# Tuning a nanobody against a Shewanella colwelliana protease

The surface this nanobody covered at the outset was built mostly from loops of the Shewanella colwelliana protease, with an aromatic patch, a stretch of accessible backbone and a short helix. The target sequence may represent just one domain of the enzyme. Every structure and binding effect below was computed rather than measured.

Target sequence: MQRPTCQLAANSLGHLTFTLDNQTEQIWSLLTWQTPFDAWFSEFITIRHQQTNQKITYQGALAKRAAINADDYLTLPAHSRHVIQLDLSQVYNLSEGHYDVSLISLRLLPHNADLSQPSQEDNFIFVDCPSTQMNIVK

Starting nanobody: QVQLQESGGGLVQAGGSLRLSCVASGRRMLPPQMVWFRQAPGKERKFVAAISKLSLDDAESVKGRFTISRDNAKNTVHLQMNSLKPEDTAVYYCHSPMLMGRRRYWGKGTQVTVSS

In silico complex, binder last:
């Protein structure tokens, strides 16, 4: 099954660009929890210093949530692209240096999934973004 | 589209209090998740406090001094700021994450100045 793809890019100011491409003929639904669409109500990014392997501490919100409902999904039409730009410095203290930036897996449902049903965890199709490098210059 | 407008800033002496407001225009429901950020001169915009349907969080630097609240009937979020310090001097912005494909928006902010 062809599925959506994503890309990450970061600049020297700590701005992350997330791109989610649905170049398939199928409509998909993205669970927005723990994705760039959820910033900054969850920790969905890991930032590590390349030489020390130190994980940089997340300083944003950690929202408590009840069961997933239909409003928590974002529709991805066939042949669509969604772009989000985030300023990581809003919730991370980033000194000058070289970092690896990664996202947790995106959770998607195909169009025929019943979004009103709770507990869709066994039905998720996972999409990983390739990690990216971020070179902070002050 | 949803527009967010901040108000309630001003000049206050250290130890004082201010109450900021953020109003969603257009008679739409207040987004379920709202956040306050601040930007001090020459610094990056930083997280201050957030509120959702079930929880609220605040940044360590303001822990216990600021209280975020919402009034859904008035489409308003408030930030009650107590025990203000000069380091709280900043432009304060309210913001909401993207919901259902909508663009994320920032307002002009409201200036808070705390004199020593």
């Amino acid at each position: 099954m062809q599925r959506p793809t994503c890309q990450l890019a970061a600049n020297s100011l700590g701005h992350l660009t997330f791109t989610l491409d649905n170049q398939t003929e199928q409509i998909w639904s993205l669970l927005t929890w723990q994705t760039p669409f959820d910033a900054w109500f969850s920790e969905f990014i890991t930032i590590r210093h390349q030489q020390t392997n130190q994980k940089i501490t997340y300083q944003g919100a950690l929202a408590k949530r009840a069961a997933i409902n239909a409003d928590d999904y974002l529709t991805l039409p066939a042949h669509s692209r969604h772009v989000i730009q985030l300023d990581l410095s809003q919730v991370y203290n980033l000194s000058e240096g070289h970092y690896d930036v990664s996202l947790i897996s995106l959770r998607l449902l195909p169009h025929n999934a019943d979004l009103s049903q709770p507990s869709q965890e066994d039905n998720f199709i996972f999409v990983d973004c390739p990690s990216t490098q971020m070179n902070i210059v002050k | 589209q949803v527009q967010l407008q901040e108000s309630g800033g001003g000049l206050v002496q250290a130890g004082g209090s201010l109450r900021l407001s953020c109003v969603a225009s257009g008679r739409r429901m207040l987004p379920p998740q709202m956040v306050w950020f601040r930007q001090a001169p020459g610094k990056e915009r930083k997280f201050v406090a957030a509120i959702s349907k079930l929880s609220l969080d605040d940044a360590e630097s303001v822990k216990g001094r600021f209280t975020i609240s919402r009034d859904n009937a008035k489409n308003t979020v408030h930030l009650q700021m107590n025990s203000l310090k000069p380091e709280d001097t900043a432009v304060y912005y309210c913001h909401s994450p993207m919901l259902m494909g909508r663009r994320r928006y920032w307002g002009k902010g409201t200036q808070v100045t705390v004199s020593s």

Numbering runs sequentially along each chain, not by an antibody scheme. Initially, binder Q33, V35, A50 and P97 surrounded target F41, CDR2 lay along target residues 61 to 66, and the framework met the target around Q90. Each round made substitutions in the binder and was compared with the baseline, the best design up to then.

## The loops around target F41

Round 1 tried Q33->A/S55->L, and binding was expected to drop sharply. In CDR1, Q33 had rested against target F41, while S55 in CDR2 had touched target K64 and hydrogen-bonded to its backbone. Alanine shortened one side chain and leucine removed the other's hydroxyl. The variant could not be docked reliably, and either change could have been responsible.

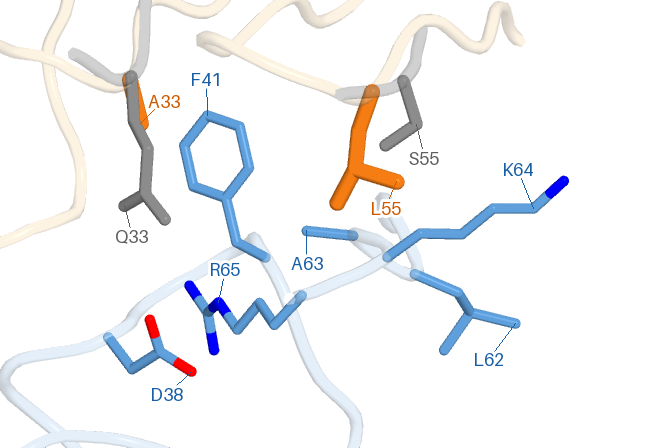
Q33->A/S55->L is overlaid on the baseline pose near target F41 and K64, with old side chains gray, new ones orange and target residues blue. In every panel, a dashed line is a polar contact in that particular model; the discussion ignores those that don't recur across predictions.

For L54->R/R104->H in round 2, the model expected binding to fall. CDR2's L54 had lain against target K64, R65 and A66, and CDR3's R104 had hydrogen-bonded to the backbone of target A39. No dependable pose emerged. Arginine at 54 may have been repelled by its positive neighbors, or histidine may have been too short.

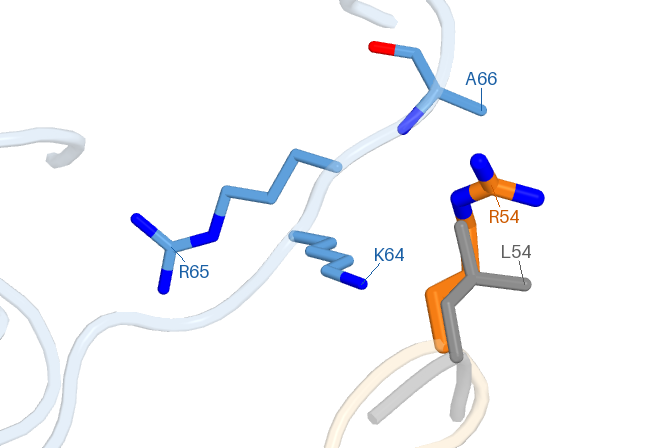
L54->R is overlaid on the baseline pose beside target K64, R65 and A66.

In round 3, D57->I lowered predicted affinity a great deal. This CDR2 aspartate had contacted target A61 and hydrogen-bonded to the backbone of target L62. The variant's placement was uncertain, but a bulky, branched side chain plausibly fitted badly so near the target's main chain.

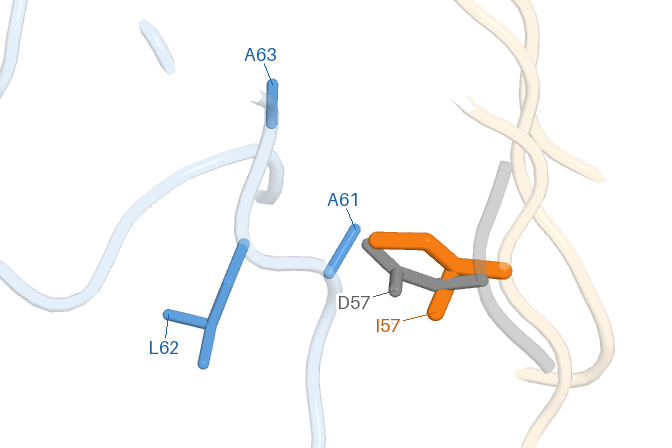
D57->I is overlaid on the baseline pose with target A61, L62 and A63.

With Q33->I/M100->V in round 4, predicted binding suffered. The nanobody docked differently: residue 33 traded target F41 for A39, and CDR3's residue 100 went from grazing target L74 to leaning on Q85. The branched side chains found partners, apparently in a less favorable arrangement.

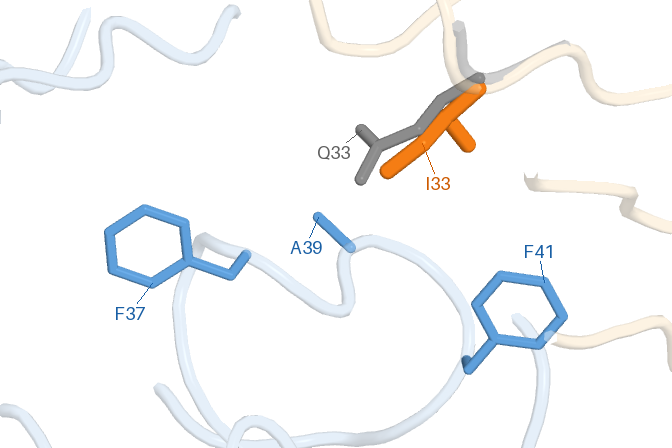
Q33->I is shown near target F37, A39 and F41, with the old binder overlaid on the new pose.

Round 5 brought Q33->W, and binding was expected to decrease. Tryptophan might in principle have stacked on target F41, glutamine's former partner, but the complex never settled convincingly. Extra aromatic surface seemed no replacement for a flexible polar side chain.

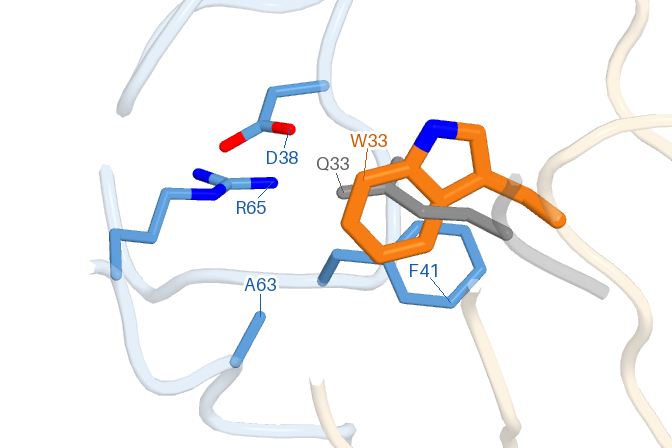
Q33->W is shown with target D38, F41, A63 and R65.

For I51->P/G101->A in round 6, the model expected a steep fall in binding. I51 in CDR2 had only brushed target F41, as G101 in CDR3 had brushed target L74, and the variant had no trustworthy pose. Such light contacts explained little. Both substitutions restrict the backbone, so either may have distorted a loop.

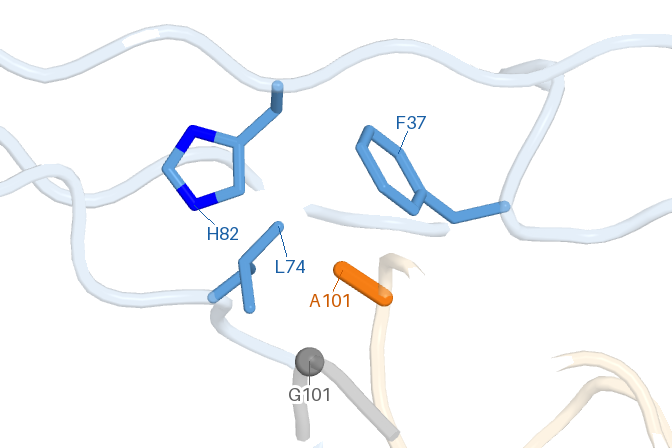
G101->A is overlaid on the baseline pose near target F37, L74 and H82.

In round 7, Q33->L cut predicted affinity heavily. Leucine offered target F41 a nonpolar partner of roughly glutamine's size, yet its binding mode stayed unresolved. Every replacement at 33 had removed the amide, which suggested that polarity mattered there.

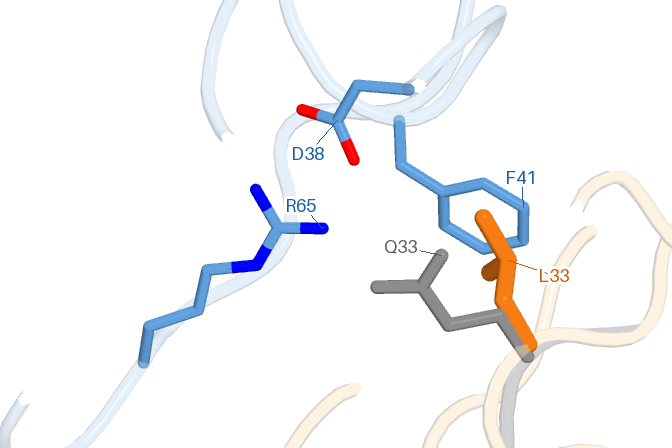
Q33->L is overlaid on the baseline pose near target D38, F41 and R65.

With V35->Y in round 8, predicted binding suffered badly. This compact CDR1 valine had sat against target F41, and with tyrosine the model found no secure fit. The larger ring probably crowded the space that the target's phenylalanine needed.

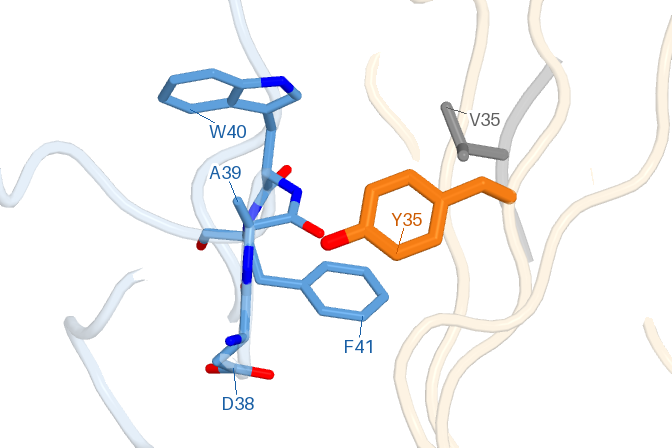
V35->Y is shown with target D38, A39, W40 and F41.

Round 9 tested R104->S, and binding was expected to weaken. Arginine had reached the backbone of target A39, whereas the serine variant could not be placed with confidence. Like histidine earlier, serine lacked the length and full positive charge that suit arginine to a distant carbonyl.

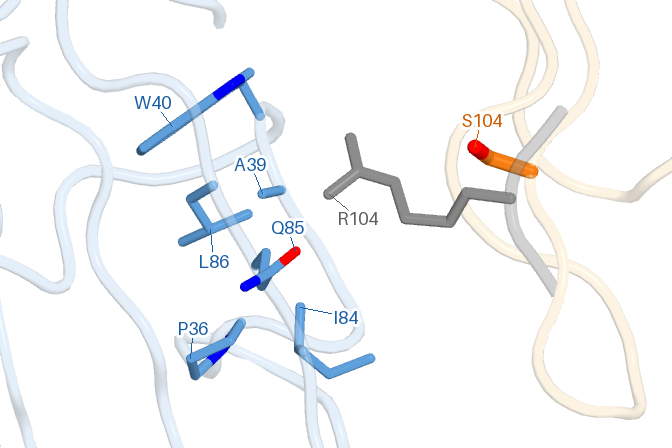
R104->S is shown with target A39, W40, I84 and Q85.

For I51->W in round 10, the model expected binding to fall a long way. Isoleucine had made only glancing contact with target F41, and the variant's docking was unreliable. Position 51 usually faces into a nanobody's core, so tryptophan, like proline, may have disturbed the support for CDR2.

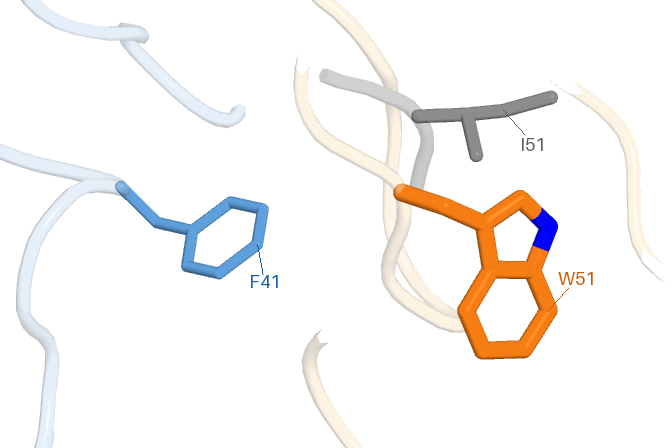
I51->W is shown beside target F41.

## CDR3 and its surroundings

In round 11, P97->M raised predicted affinity greatly. Proline in CDR3 had touched target F41, and methionine kept that contact while extending to target A39, although binder F37 lost touch with target W40. A longer, pliable nonpolar side chain probably filled the space better, and removing proline may also have relaxed the loop. This variant became the baseline.

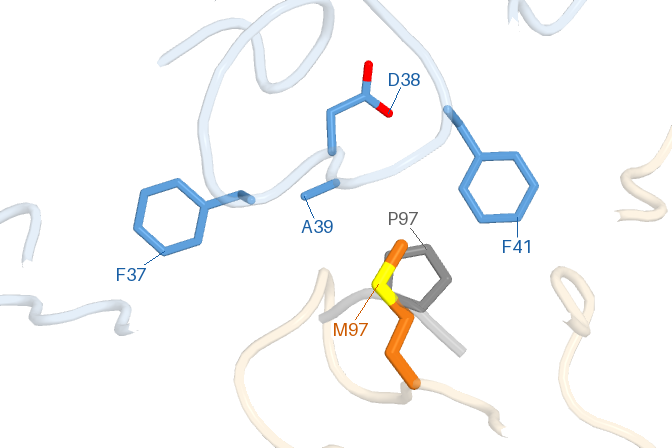
P97->M is shown with target F37, D38, A39 and F41.

With D58->A/L99->R in round 12, predicted binding improved. Neither position, 58 in CDR2 or 99 in CDR3, touched the target consistently before or after, so contacts did not explain the gain. The added net positive charge may have suited a target rich in aspartates. Both substitutions were carried forward.

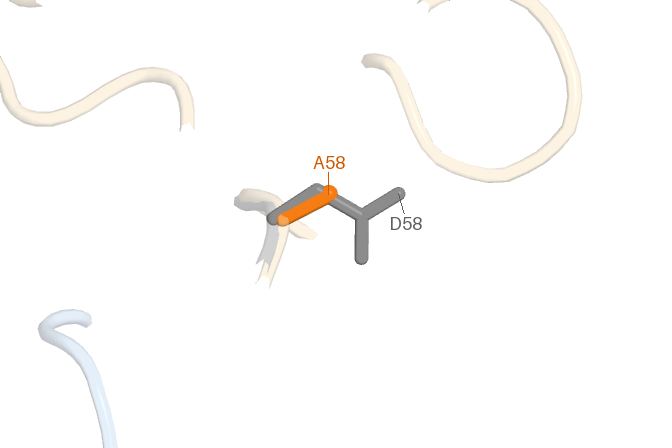
D58->A is shown with no target residue close enough to draw.

Round 13 introduced R102->G, and binding was expected to decrease markedly. The CDR3 arginine had lain against target F37 and L74, while glycine merely skimmed target F37 and I84. Binder M97 also lost target F41, and binder M100 lost target T32 and D72. The long side chain seemed both to cover hydrophobic surface and to steady the loop.

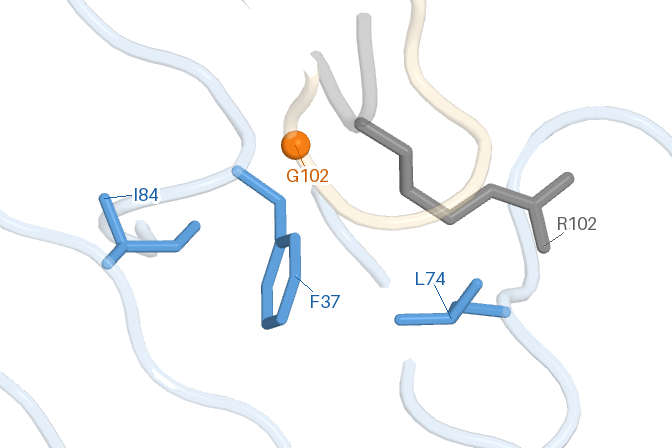
R102->G is shown with target F37, L74 and I84.

## CDR2 and the neighboring target loops

For L54->H/S55->A in round 14, the model expected a large fall in binding. Residue 54 left target K64, R65 and A66 for faint contact with N69 and D71. Residue 55 lost its hydrogen bond to the target K64 backbone and settled against target F41 and R65.

Binder F47 gained target W40 and V91, and binder K53 formed a salt bridge with target D71, but binder V35 and M97 both let go of target F41. As in round 1, the missing serine hydroxyl was a suspect, though it was never removed alone.

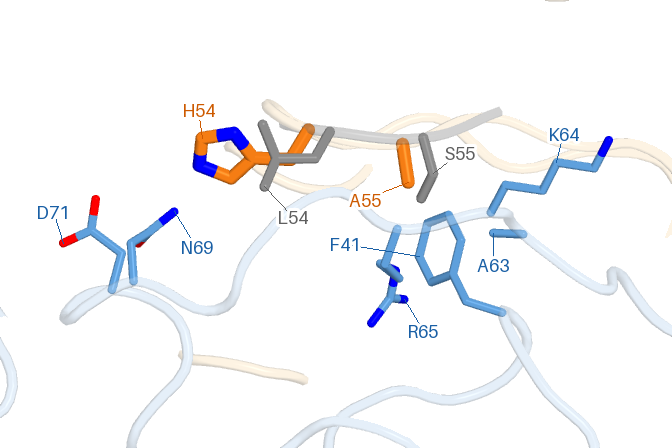
L54->H/S55->A is shown near target F41, K64, R65, N69 and D71, with the old binder overlaid on the new pose.

In round 15, D57->G/M98->D raised predicted affinity. Glycine gave up the hydrogen bond to target L62 and only lightly touched target F41 and A61. Residue 98 in CDR3 had no lasting contact in either form. The pose shifted, bringing binder F47 onto target W40 and V91 and binder S55 onto target F41. Binder V35 left target F41, and binder L54 left target K64 and R65.

Glycine may have allowed a closer approach than isoleucine could, but its effect was not separated from that of D98. The pair became the new baseline.

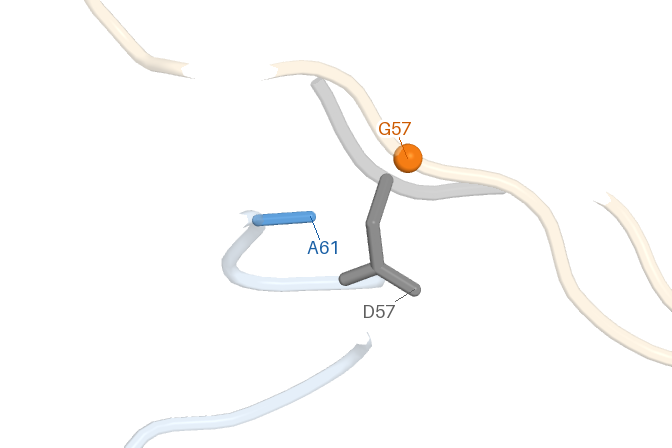
D57->G is shown beside target A61, with the old binder overlaid on the new pose.

With L54->H/M100->V in round 16, predicted binding was essentially unaffected. Leucine had by then been only loosely near target N69, D71 and D72, whereas histidine contacted N69 and hydrogen-bonded to D71. Valine kept target H82 but lost methionine's reach to target F37 and L74.

Binder Q33 gained a hydrogen bond to the target F37 backbone, binder K53 a salt bridge to target D71, and binder M97 a contact with target I84. The gains may have offset the lost hydrophobic cover, and the baseline stayed.

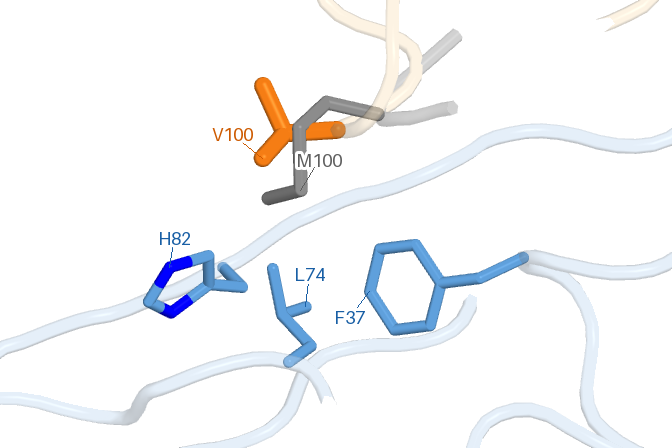
M100->V is shown with target F37, L74 and H82.

Round 17 tried L54->F/G57->S, and binding was expected to decrease steeply. Both original residues had made only marginal contacts, L54 around target D71 and G57 with target F41 and A61. The variant had no credible pose. Phenylalanine may have suited the polar patch poorly, or even serine may have crowded position 57.

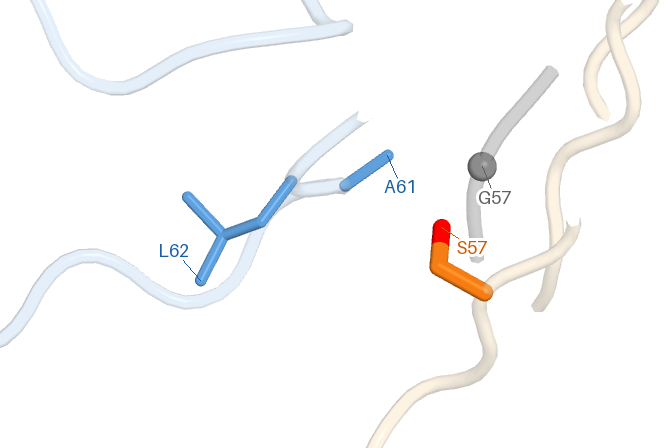
G57->S is shown with target A61 and L62.

## The assembled interface

The best design was the round 15 variant, carrying D57->G/D58->A/P97->M/M98->D/L99->R. It was predicted to bind far better than the starting nanobody, with a confidently modelled interface.

Final nanobody: QVQLQESGGGLVQAGGSLRLSCVASGRRMLPPQMVWFRQAPGKERKFVAAISKLSLGAAESVKGRFTISRDNAKNTVHLQMNSLKPEDTAVYYCHSMDRMGRRRYWGKGTQVTVSS

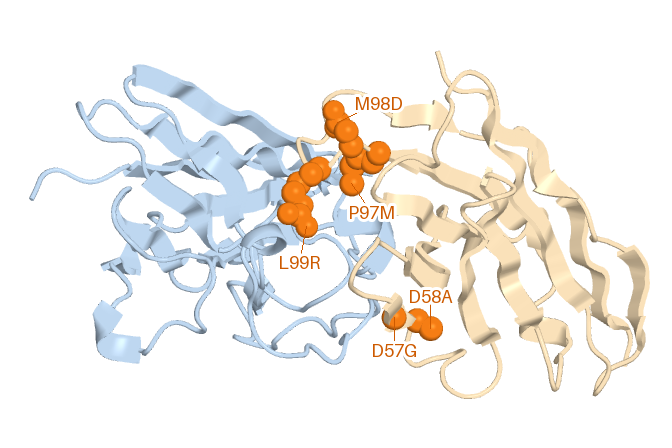
The final complex has the target in pale blue, the binder in pale orange and the side chains that differ from the start as orange spheres.

The predictions favored a framework anchor around target Q90, though it was never varied. Binder F37 touched Q90, and binder F47 made a backbone hydrogen bond to it while covering target W40, G60, A61 and V91. Binder K46 hydrogen-bonded to target N93 and the backbones of target S89 and Y92.

Target F41 ended up against small side chains, binder A50, S52 and S55, the last also hydrogen-bonding to target R65. CDR3 supplied long ones: M100 covered target F37, L74 and H82, while R99 and R104 reached the backbones of target D71 and Q85, respectively.

The predictions also favored methionine at 97, arginine at 102, glutamine at 33 and glycine at 57 (tested with D98), although none was among the main final contacts. They argued against bulky aromatics at 35 or 51, nonpolar replacements at 33, isoleucine at 57, and shortening the arginines at 102 or 104.